Engineer: The target is a DUF433 domain-containing protein from Cyanophyceae.

Target sequence: MEHWGQGDIFAMMQELGVVPSPNIEHNREKLIVLEPGKLIMSLVLQCETPPLREDETGAIRVGNSRVLLETVIRAFQDGASPESIVHRYSTLSLSDVYNTIGYYLRHHDAVEEYLTQREQLAESVQQRLSSTQPDLSLIRSRLLSQQNP

Starting binder: SYEARVREILETYEEEWRHLAEEIEEAARRGELSEEKIERYVRRLQSIMALAMHEAEQPVERGGGDVEAARRRTTAVFERPVRELEEALR

A model of the two together, with the target as the first chain:
Amino acid sequence: MEHWGQGDIFAMMQELGVVPSPNIEHNREKLIVLEPGKLIMSLVLQCETPPLREDETGAIRVGNSRVLLETVIRAFQDGASPESIVHRYSTLSLSDVYNTIGYYLRHHDAVEEYLTQREQLAESVQQRLSSTQPDLSLIRSRLLSQQNP
Amino acid sequence: SYEARVREILETYEEEWRHLAEEIEEAARRGELSEEKIERYVRRLQSIMALAMHEAEQPVERGGGDVEAARRRTTAVFERPVRELEEALR
């Protein structure tokens, strides 16, 4: 962004109602000249942590929501866009979903290990408590019949 | 109190189950199901209920409450969502 139009930029700024500084330099957002001959951008790059928090049970949840990490990642793996995930889980922010998916893509093996641990926990509970869990066999059979003509 | 924590846990997992059920219904309507995808969906539905039961019983156990009642309550939470999905797939 060090180069932006010379005179054309100033003309455009005047049309938009932007008043250049008395020192005659201005950019689309703000022009701040702190050193002679050097343009310094106003964006400060910050180090941010992923929007993931582990609760007291060991479950990782996204942002300020109660939505589980595995919920977002499994939806993404099934082809859902971040926008459709937020539409379904309206307590999520779009930025948190994008950042969560980005974290997964950068830390694939660690997140997959966590997802495997969550699945293994669920399986162990199912083995111990299967007689107390709702039966999903009718759901399975109906889905299978709809999938095949 | 542990009662408020249990309610929060069960509400969270019921909401997740219902959203997954919606996704399954949509996939079924669009004809986008394979046998492999169906098995993954059913496994995920089961996992949500198992995790709900595991997490809901912990504060009850630590608080000296009735763990079997917590398990029955968890099962009861999912009875209507299960029936609703069964009917939607008829």
């Amino acid at each position: 962004m060090e180069h932006w139009g010379q005179g054309d930029i100033f003309a455009m700024m005047q049309e938009l109602g932007v008043v250049p500084s008395p020192n005659i330099e201005h950019n689309r957002e703000k022009l701040i000249v702190l050193e002679p001959g050097k343009l310094i951008m106003s964006l400060v790059l910050q180090c941010e942590t992923p929007p993931l928090r582990e609760d007291e049970t060991g479950a990782i949840r996204v942002g300020n929501s109660r939505v589980l990490l595995e919920t977002v990642i499994r939806a993404f793996q099934d082809g859902a866009s971040p926008e459709s995930i937020v539409h379904r889980y309206s307590t999520l922010s779009l930025s948190d979903v994008y950042n969560t998916i980005g974290y997964y893509l950068r830390h694939h093996d660690a997140v997959e290990e966590y997802l495997t641990q969550r699945e293994q926990l669920a399986e162990s509970v199912q083995q111990r408590l299967s007689s107390t869990q709702p039966d999903l066999s009718l759901i399975r059979s109906r889905l299978l019949s709809q999938q095949n003509p | 109190s542990y009662e408020a924590r249990v309610r929060e846990i069960l509400e969270t997992y019921e909401e997740e189950w219902r959203h997954l059920a919606e996704e399954i219904e949509e996939a079924a309507r669009r004809g986008e199901l394979s046998e492999e995808k169906i098995e993954r969906y059913v496994r995920r539905l089961q996992s949500i209920m198992a995790l709900a039961m595991h997490e809901a019983e912990q504060p009850v156990e630590r608080g000296g409450g009735d763990v079997e009642a917590a398990r029955r309550r968890t099962t009861a939470v999912f009875e209507r969502p299960v029936r609703e999905l069964e009917e939607a797939l008829r």

All structures and binding effects here are computed predictions, not measurements.

Engineer: Consider the binder mutations Tyr13 to Ile in helix 1, and Ile38 to Ser and Leu51 to Trp in helix 2. On the target, Tyr13 touches Leu68 and Arg118, Ile38 meets Leu143, Leu144 and Gln147, and Leu51 meets Arg118, Leu121 and Ala122. Do they raise, lower or preserve binding?

Analyst: They lower predicted binding, so the starting design remains the current lead. The binder adopts a different pose, with Ile13 against the target's Pro134 and Leu136, Ser38 grazing Val125 and Arg128, and Trp51 without a steady partner. Disturbing three hydrophobic contacts together probably unseats it.

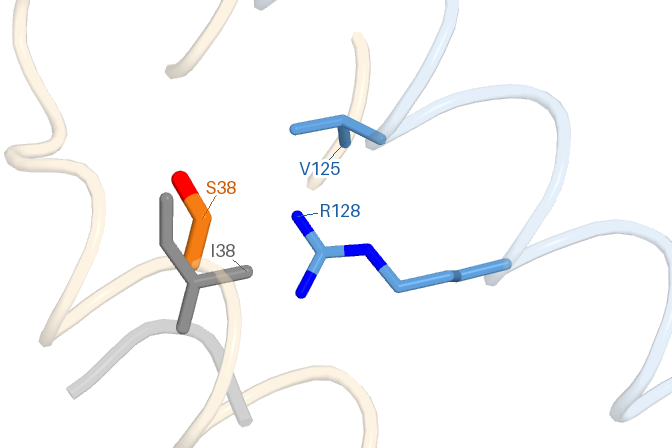
Ile38 to Ser near Val125 and Arg128, with the old binder overlaid on the new pose, the old side chain gray, the new orange and target residues blue. Throughout, dashed lines are the polar contacts of just the one model drawn; some don't hold up in repeat predictions, and the text doesn't count them.

Engineer: Do Glu15 to Arg in helix 1, with Gln46 to Tyr and Met53 to Asn in helix 2, push affinity up or down? On the target, Glu15 grazes Arg66, Gln46 contacts Gln126, Gln133 and Leu136, and Met53 touches Leu129.

Analyst: Up, in the predictions, making this candidate the current lead. Tyr46 lies against the target's Gln133 and Leu136 and hydrogen-bonds to the Leu136 backbone. Asn53 keeps Leu129, while Arg15 has no stable contact. The ring's fit against that loop may help, though no mutation is isolated.

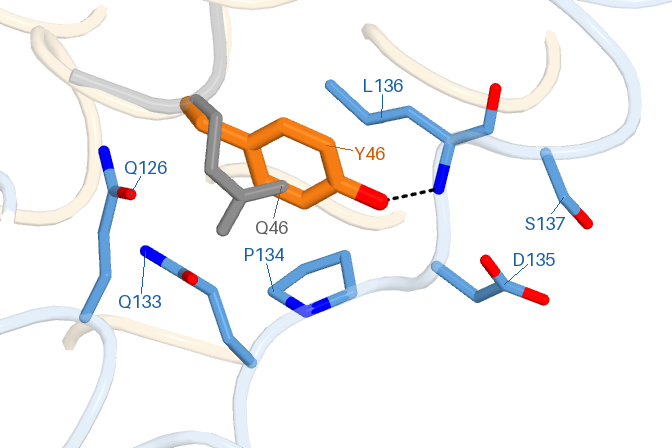
Gln46 to Tyr beside the target's Gln126, Gln133 and Leu136.

Engineer: Are Glu16 to Leu and His19 to Gly in helix 1, plus Lys37 to Arg in helix 2, bad news? Glu16 hydrogen-bonds to the target's Thr71 and Leu68 backbone, His19 meets Arg88 and Tyr89, and Lys37 touches Asp78.

Analyst: No, they are good news for predicted binding, and all three carry forward into the current lead. Leu16 nestles against the target's Val67, Leu68 and Tyr89, Gly19 hydrogen-bonds through its backbone to Arg88, and Arg37 bonds to the Asp78 backbone. Leucine plausibly suits that greasy patch, while glycine may let the helix approach closely.

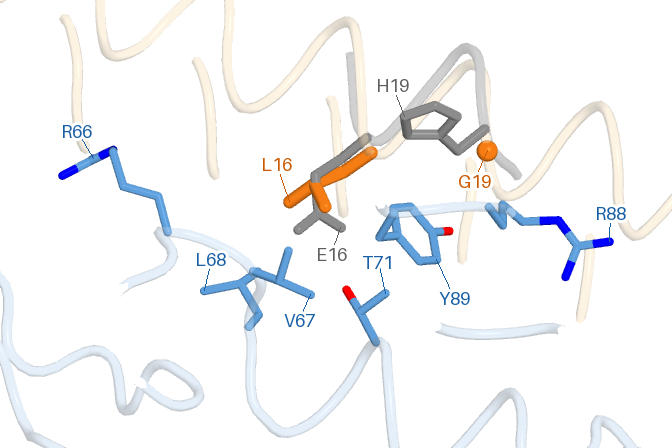
Glu16 to Leu and His19 to Gly near the target's Val67, Leu68, Arg88 and Tyr89.

Engineer: Against the current lead, is binding improved by Tyr41 to Ser and Ser47 to Ala in helix 2, with terminal Arg90 to Ala? Tyr41 skims the target's Asp78, Ser47 skims Ala122 and Gln126, and Arg90 sits near like-charged Arg142.

Analyst: No, predicted binding is on a par, so the lead stays. Ser41 has no steady partner and both alanines make only glancing contact. These positions seem peripheral.

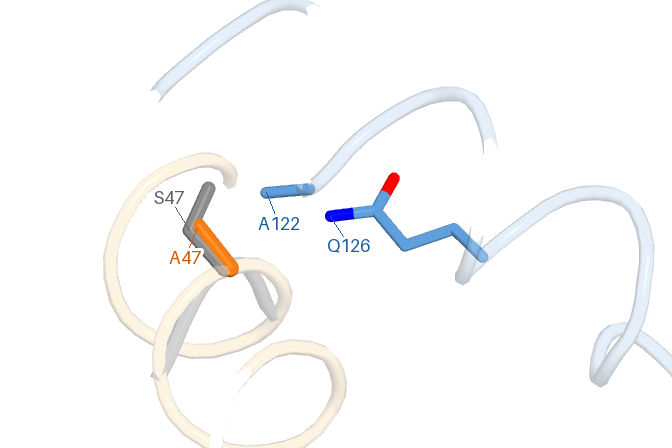
Ser47 to Ala near the target's Ala122 and Gln126.

Engineer: Take Glu23 to Thr in helix 1, Glu55 to Ser in helix 2, and Arg90 to Asp. On the target, Glu23 touches Ala75 near Asp78, Glu55 bonds to Thr57 and pairs with Arg61 and Arg66, and Arg90 neighbors Arg142. What happens?

Analyst: Predicted binding is preserved, and the lead holds. Ser55 keeps only the target's Thr57, but Thr23 hydrogen-bonds to Arg88 and Asp90 forms a salt bridge with Arg142. Gains may offset losses, or Glu55's bridges may be dispensable.

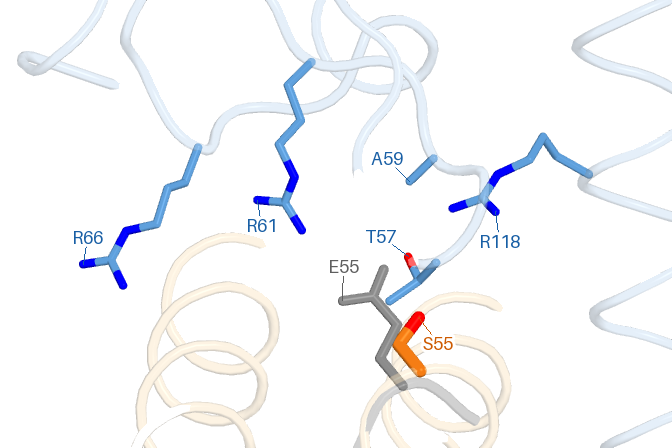
Glu55 to Ser near the target's Thr57, Arg61 and Arg66.

Engineer: Which way does affinity move with Tyr46 to Asn and Gln58 to Arg in helix 2, plus Val82 to Ile in helix 3? Tyr46 and Val82 contact the target's Leu136, and Gln58 grazes Thr57.

Analyst: Neither way, the predictions suggest, so the lead is unchanged. Asn46 still touches the target's Leu136 without the hydrogen bond, Ile82 adds Pro134, and Arg58 grazes Glu56. Tyrosine therefore looks replaceable, at least alongside the larger Ile82.

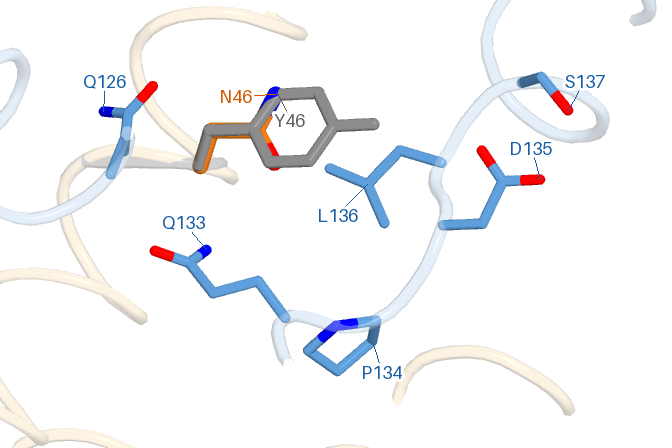
Tyr46 to Asn beside the target's Gln133 and Leu136.

Engineer: Do Leu16 to Val, Gly19 to Trp and, in helix 3, Glu87 to Tyr spell trouble? Leu16 covers the target's Val67, Leu68 and Tyr89, Gly19 bonds to Arg88, and Glu87 skims Arg142.

Analyst: Yes, predicted binding falls sharply, and the lead stands. Trp19 spreads over the target's Thr71, Ala75, Ile85, Arg88 and Tyr89, but Val16 loses Val67 and Leu68, and the binder's Leu20 loses its backbone bond to Tyr89. Tyr87 remains marginal. Despite its new contacts, tryptophan probably wedges helix 1 out of place.

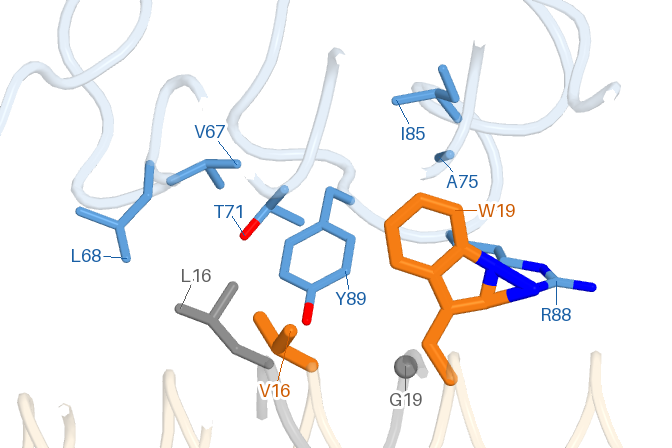
Gly19 to Trp and Leu16 to Val near the target's Leu68, Thr71, Arg88 and Tyr89.

Engineer: Is binding better with Thr12 to Val, Arg15 to Gln and Ile24 to Ala, all in helix 1? Thr12 hydrogen-bonds to the target's Arg66, Arg15 grazes Tyr89, and Ile24 touches Leu143.

Analyst: No, it is predicted to be level, and the lead remains. Val12 rests against the target's Arg66, Gln15 still grazes Tyr89, and Ala24 hardly reaches Leu143. The lost hydrogen bond apparently matters little.

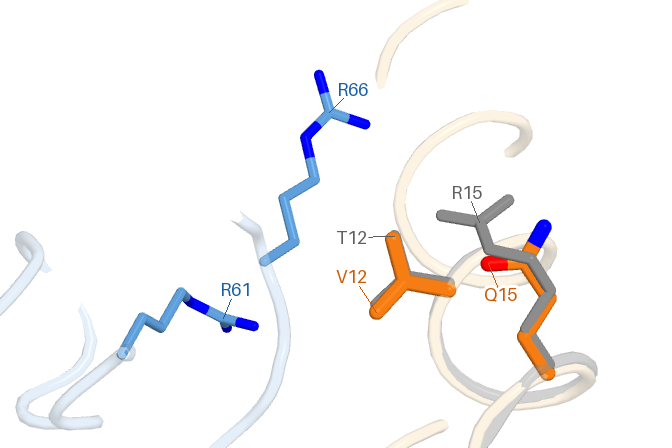
Thr12 to Val and Arg15 to Gln, with the target's Arg61 and Arg66.

Engineer: Consider Asn53 to Asp, Glu55 to Phe and, in helix 3, Thr75 to Val. Asn53 touches the target's Leu129, Glu55 engages Thr57, Arg61 and Arg66, and Thr75 meets Pro134 and bonds to the Thr132 backbone. What is their effect?

Analyst: They lower predicted binding, leaving the lead in place. Phe55 meets the target's Thr57 and Leu121 without salt bridges, Val75 keeps only Pro134, and Asp53 stays against Leu129. Since serine at 55 is tolerated, a bulky ring among charged residues may be the problem, though the other mutations could contribute.

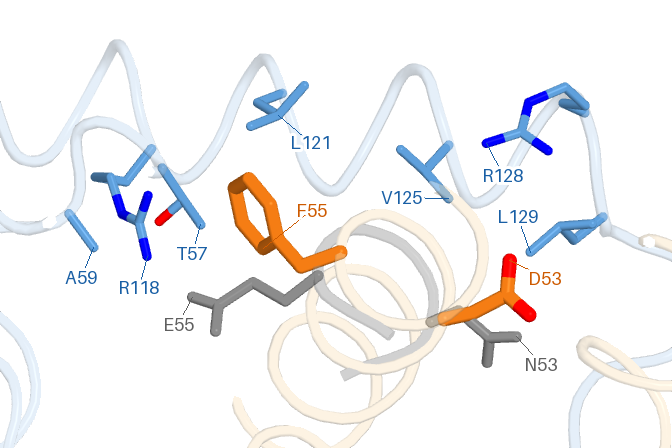
Glu55 to Phe and Asn53 to Asp near the target's Thr57, Leu121 and Leu129.

Engineer: Does affinity go up or down with Thr12 to Gly, Thr75 to Asn and, in helix 2, Glu35 to Arg? Thr12 contacts the target's Arg66, Thr75 contacts Thr132 and Pro134, and Glu35 touches Leu144.

Analyst: Neither, as modelled, so the lead stays. Gly12 nearly lets go of the target's Arg66, and Arg35 keeps Leu144 despite nearby Arg140. Asn75 retains both contacts, including the backbone hydrogen bond, suggesting another small polar residue can serve.

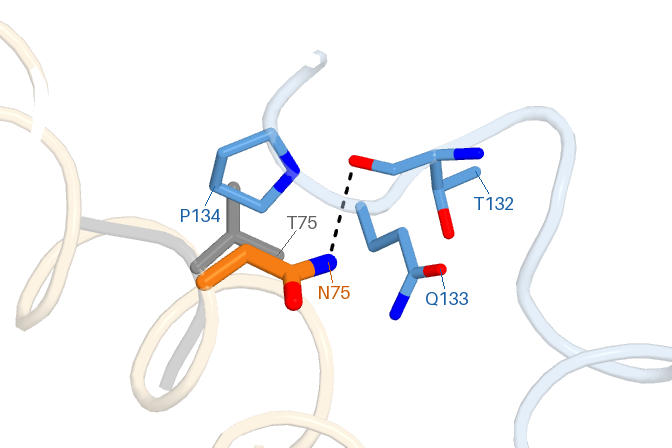
Thr75 to Asn beside the target's Thr132 and Pro134.

Engineer: Are Glu39 to Gln and Leu51 to Phe in helix 2, with Glu86 to Ile in helix 3, harmful? Glu39 pairs with the target's Arg140, Leu51 meets Arg118, Leu121 and Ala122, and Glu86 touches Leu138, Ile139 and Arg142.

Analyst: They are predicted to be neither harmful nor helpful, and the lead holds. Gln39 hydrogen-bonds to the target's Arg140, Phe51 trades Leu121 for Leu68, and Ile86 keeps the same neighbors. Each seems an adequate substitute.

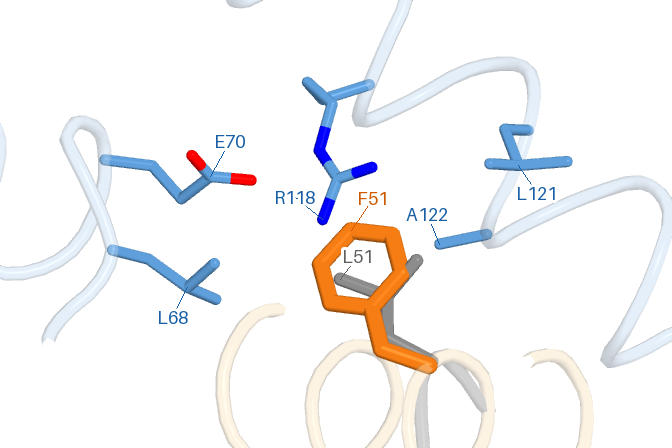
Leu51 to Phe among the target's Leu68, Arg118 and Ala122.

Engineer: Do Glu23 to Asp, Glu87 to Gln and, in helix 2, Ala50 to Pro improve on the lead? Glu23 touches the target's Ala75, Glu87 skims Arg142, and Ala50 fits against Ala122 and Val125.

Analyst: No, predicted binding declines, and the lead is kept. Asp23 pairs with the target's Arg88, Gln87 stays marginal and Pro50 adds Gln126, but the binder's Leu45 and Met49 both lose Leu136. Proline, lacking a backbone hydrogen donor, probably distorts the helix.

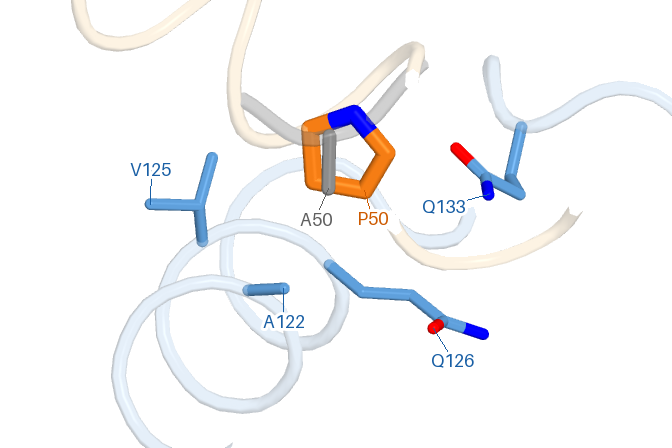
Ala50 to Pro near the target's Ala122, Val125 and Gln126.

Engineer: Take Arg5 to Tyr in helix 1, Leu51 to Met and Glu87 to Tyr. Arg5 pairs with the target's Glu56, Leu51 meets Arg118, Leu121 and Ala122, and Glu87 skims Arg142. How does binding respond?

Analyst: The predictions show it preserved, with no change of lead. Tyr5 hydrogen-bonds to the target's Glu56, and Tyr87 stays marginal. Met51 keeps Leu121 and Ala122, so a flexible hydrophobic side chain seems sufficient.

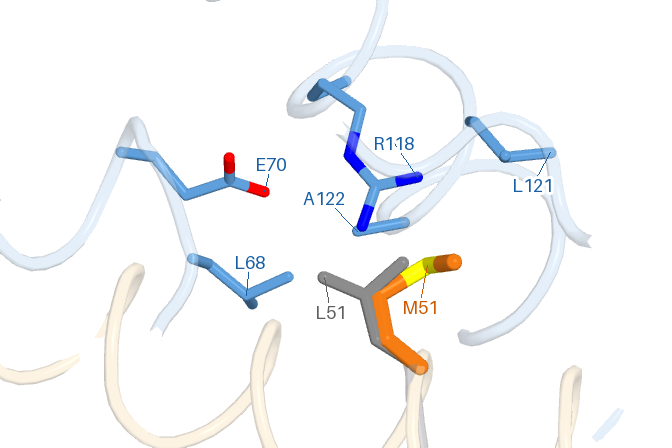
Leu51 to Met beside the target's Leu121 and Ala122.

Engineer: Where do Glu22 to Trp in helix 1, Leu51 to Phe and Glu55 to Lys push affinity? Glu22 pairs with the target's Arg88, Leu51 lies against Arg118, Leu121 and Ala122, and Glu55 pairs with Arg61 and Arg66.

Analyst: Far down, in the predictions, so the lead stands. Trp22 touches the target's Arg88 without a salt bridge, Phe51 loses Leu121, and Lys55 brings positive charge near Arg61. Phe51 is tolerated in another candidate, so repulsion at 55, perhaps compounded by Trp22, is the likelier cause.

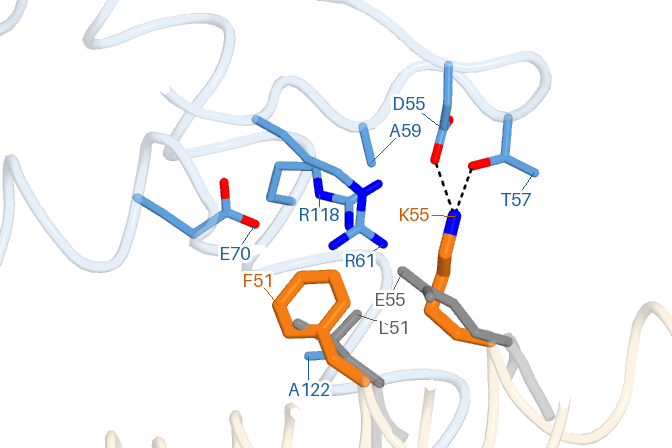
Leu51 to Phe and Glu55 to Lys near the target's Thr57, Arg61 and Arg118.

Engineer: Are Thr12 to Trp, Tyr13 to Phe and Glu26 to Trp, all in helix 1, bad news? Thr12 bonds to the target's Arg66, Tyr13 touches Leu68, and Glu26 pairs with Arg88.

Analyst: Yes, predicted binding weakens, and the lead remains. Trp12 leans on the target's Arg66, Phe13 scarcely reaches Leu68, and Trp26 has no steady partner. Position 12 tolerates losing its hydrogen bond, so bulk there or the other lost contacts may be responsible.

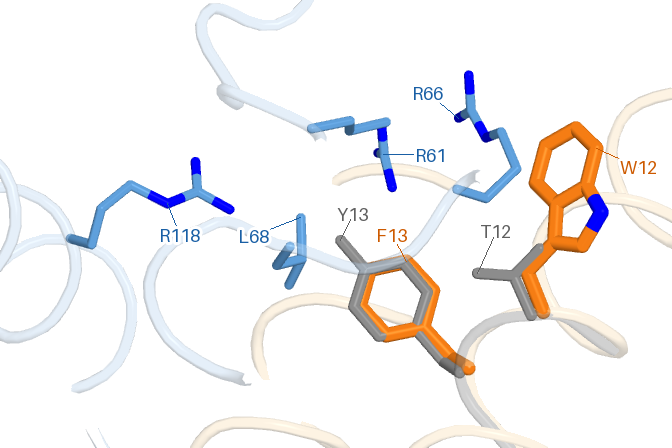
Thr12 to Trp and Tyr13 to Phe near the target's Arg66 and Leu68.

Engineer: Is binding improved by Glu86 to Ile, Glu87 to Tyr and Leu89 to Asp, ending helix 3? On the target, Glu86 meets Leu138, Ile139 and Arg142, Glu87 skims Arg142, and Leu89 contacts Ile139, Arg142, Leu143 and Gln146.

Analyst: No, predicted binding is comparable, so the lead stays. Ile86 keeps the target's Leu138 and Ile139, Tyr87 has no stable contact, and Asp89 mostly withdraws. A new salt bridge from the binder's Glu25 to Arg142 may compensate.

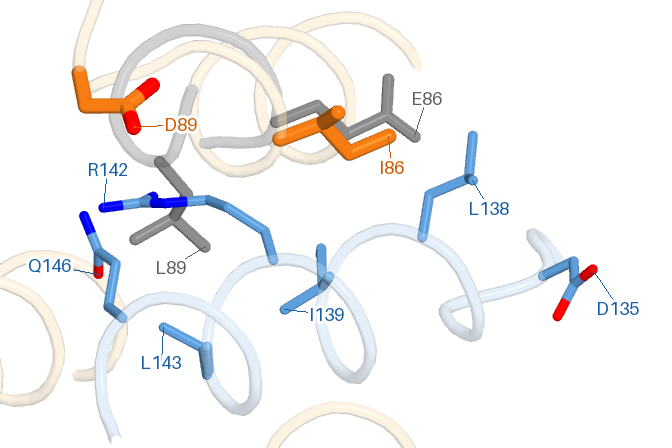
Glu86 to Ile and Leu89 to Asp near the target's Ile139, Arg142 and Leu143.

Engineer: Consider Ser34 to Leu in the loop before helix 2, Leu89 to Tyr and Arg90 to Ala. Ser34 grazes the target's Gln147, Leu89 spans Ile139, Arg142, Leu143 and Gln146, and Arg90 neighbors Arg142. Does binding change?

Analyst: It is predicted to hold steady, and the lead is retained. Tyr89 keeps those target partners except Ile139, while Leu34 and Ala90 make only light contact. The binder's tail appears permissive.

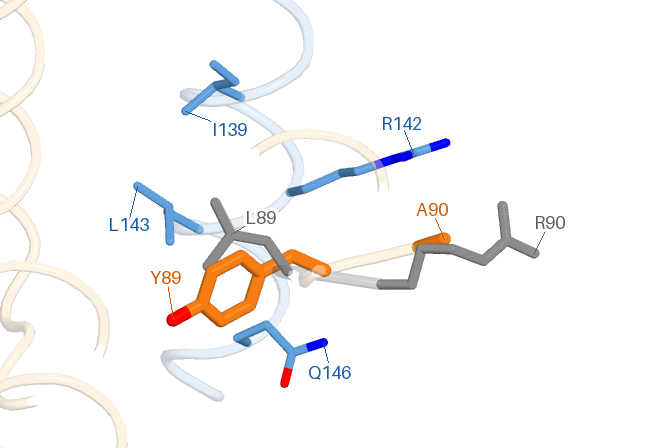
Leu89 to Tyr and Arg90 to Ala near the target's Arg142, Leu143 and Gln146.

Engineer: Do Leu16 to Ile, Glu35 to Ile and, in helix 3, Arg71 to Tyr move affinity up or down? Leu16 covers the target's Val67, Leu68 and Tyr89, Glu35 touches Leu144, and Arg71 meets Leu129 near like-charged Arg128.

Analyst: Neither, by prediction, so the lead holds. Ile16 keeps only the target's Leu68, Ile35 grazes Leu144 and Gln147, and Tyr71 hydrogen-bonds to Arg128. Relieved repulsion may balance the reduced packing.

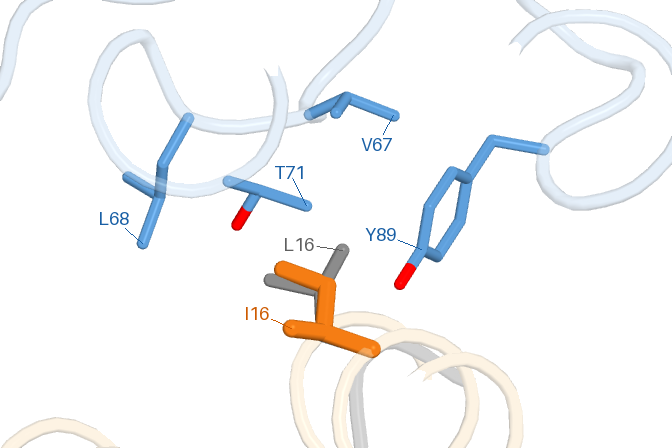
Leu16 to Ile near the target's Val67, Leu68 and Tyr89.

Engineer: Do Glu23 to Val, Leu33 to Gln in the loop and Glu57 to Lys in helix 2 hurt? Glu23 touches the target's Ala75, Leu33 touches Gln147, and Glu57 skims Leu129.

Analyst: Yes, predicted binding is far worse, and the candidate is set aside. It cannot be placed reliably on the target, so contacts offer no explanation.

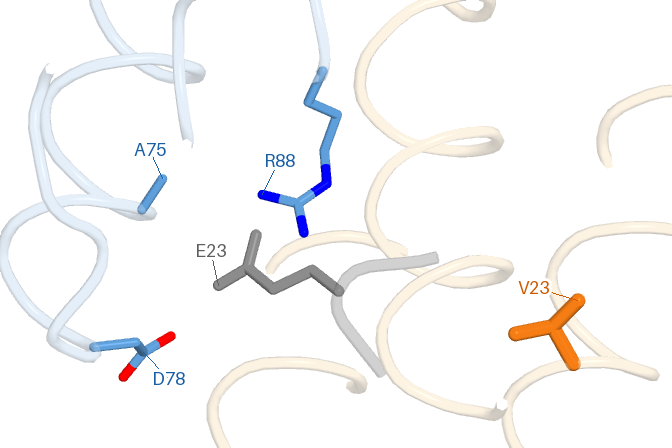
Glu23 to Val, overlaid on the earlier design's pose, near the target's Ala75, Asp78 and Arg88.

Engineer: Which design is best overall?

Analyst: The current lead, carrying Glu15 to Arg, Glu16 to Leu, His19 to Gly, Lys37 to Arg, Gln46 to Tyr and Met53 to Asn. It is predicted to bind better than the start, with a confidently modelled interface.

Final binder: SYEARVREILETYERLWRGLAEEIEEAARRGELSEERIERYVRRLYSIMALANHEAEQPVERGGGDVEAARRRTTAVFERPVRELEEALR

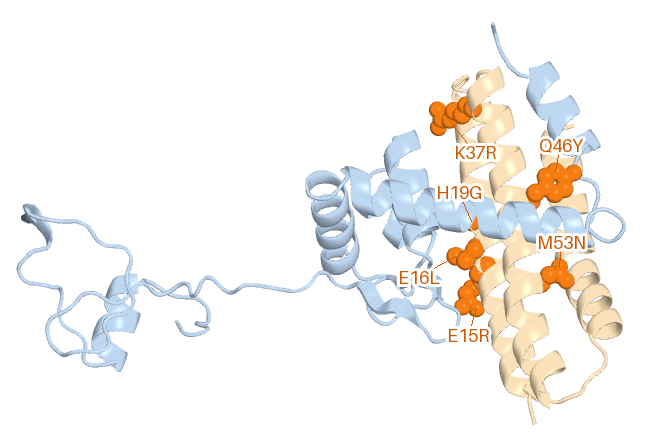
The whole final complex, with the target pale blue, the binder pale orange and side chains differing from the start as orange spheres.

Engineer: What does this target want from a binder?

Analyst: The predictions favor hydrophobic patches edged with polar partners, although grouped mutations leave individual contributions uncertain. Binder helix 1 does well with Leu or Ile at 16 against the target's Leu68, glycine at 19 beside Arg88 and Tyr89, and acids at 22 and 26 facing Arg88.

On helix 2, the predictions favor Ile38 against the target's Leu143 and Leu144, Tyr46 and Met49 around Leu136, little Ala50 against Ala122 and Val125, and Leu, Met or Phe at 51. Position 55, facing the target's Arg61 and Arg66, accepts Glu or Ser. On helix 3, Thr or Asn at 75 bonds to the target's Thr132 backbone, while the tail tolerates variety.

The predictions argue against tryptophan at 19 or 51, proline within helix 2, lysine or a bulky ring at 55, and trading the acids facing the target's Arg88 for tryptophan.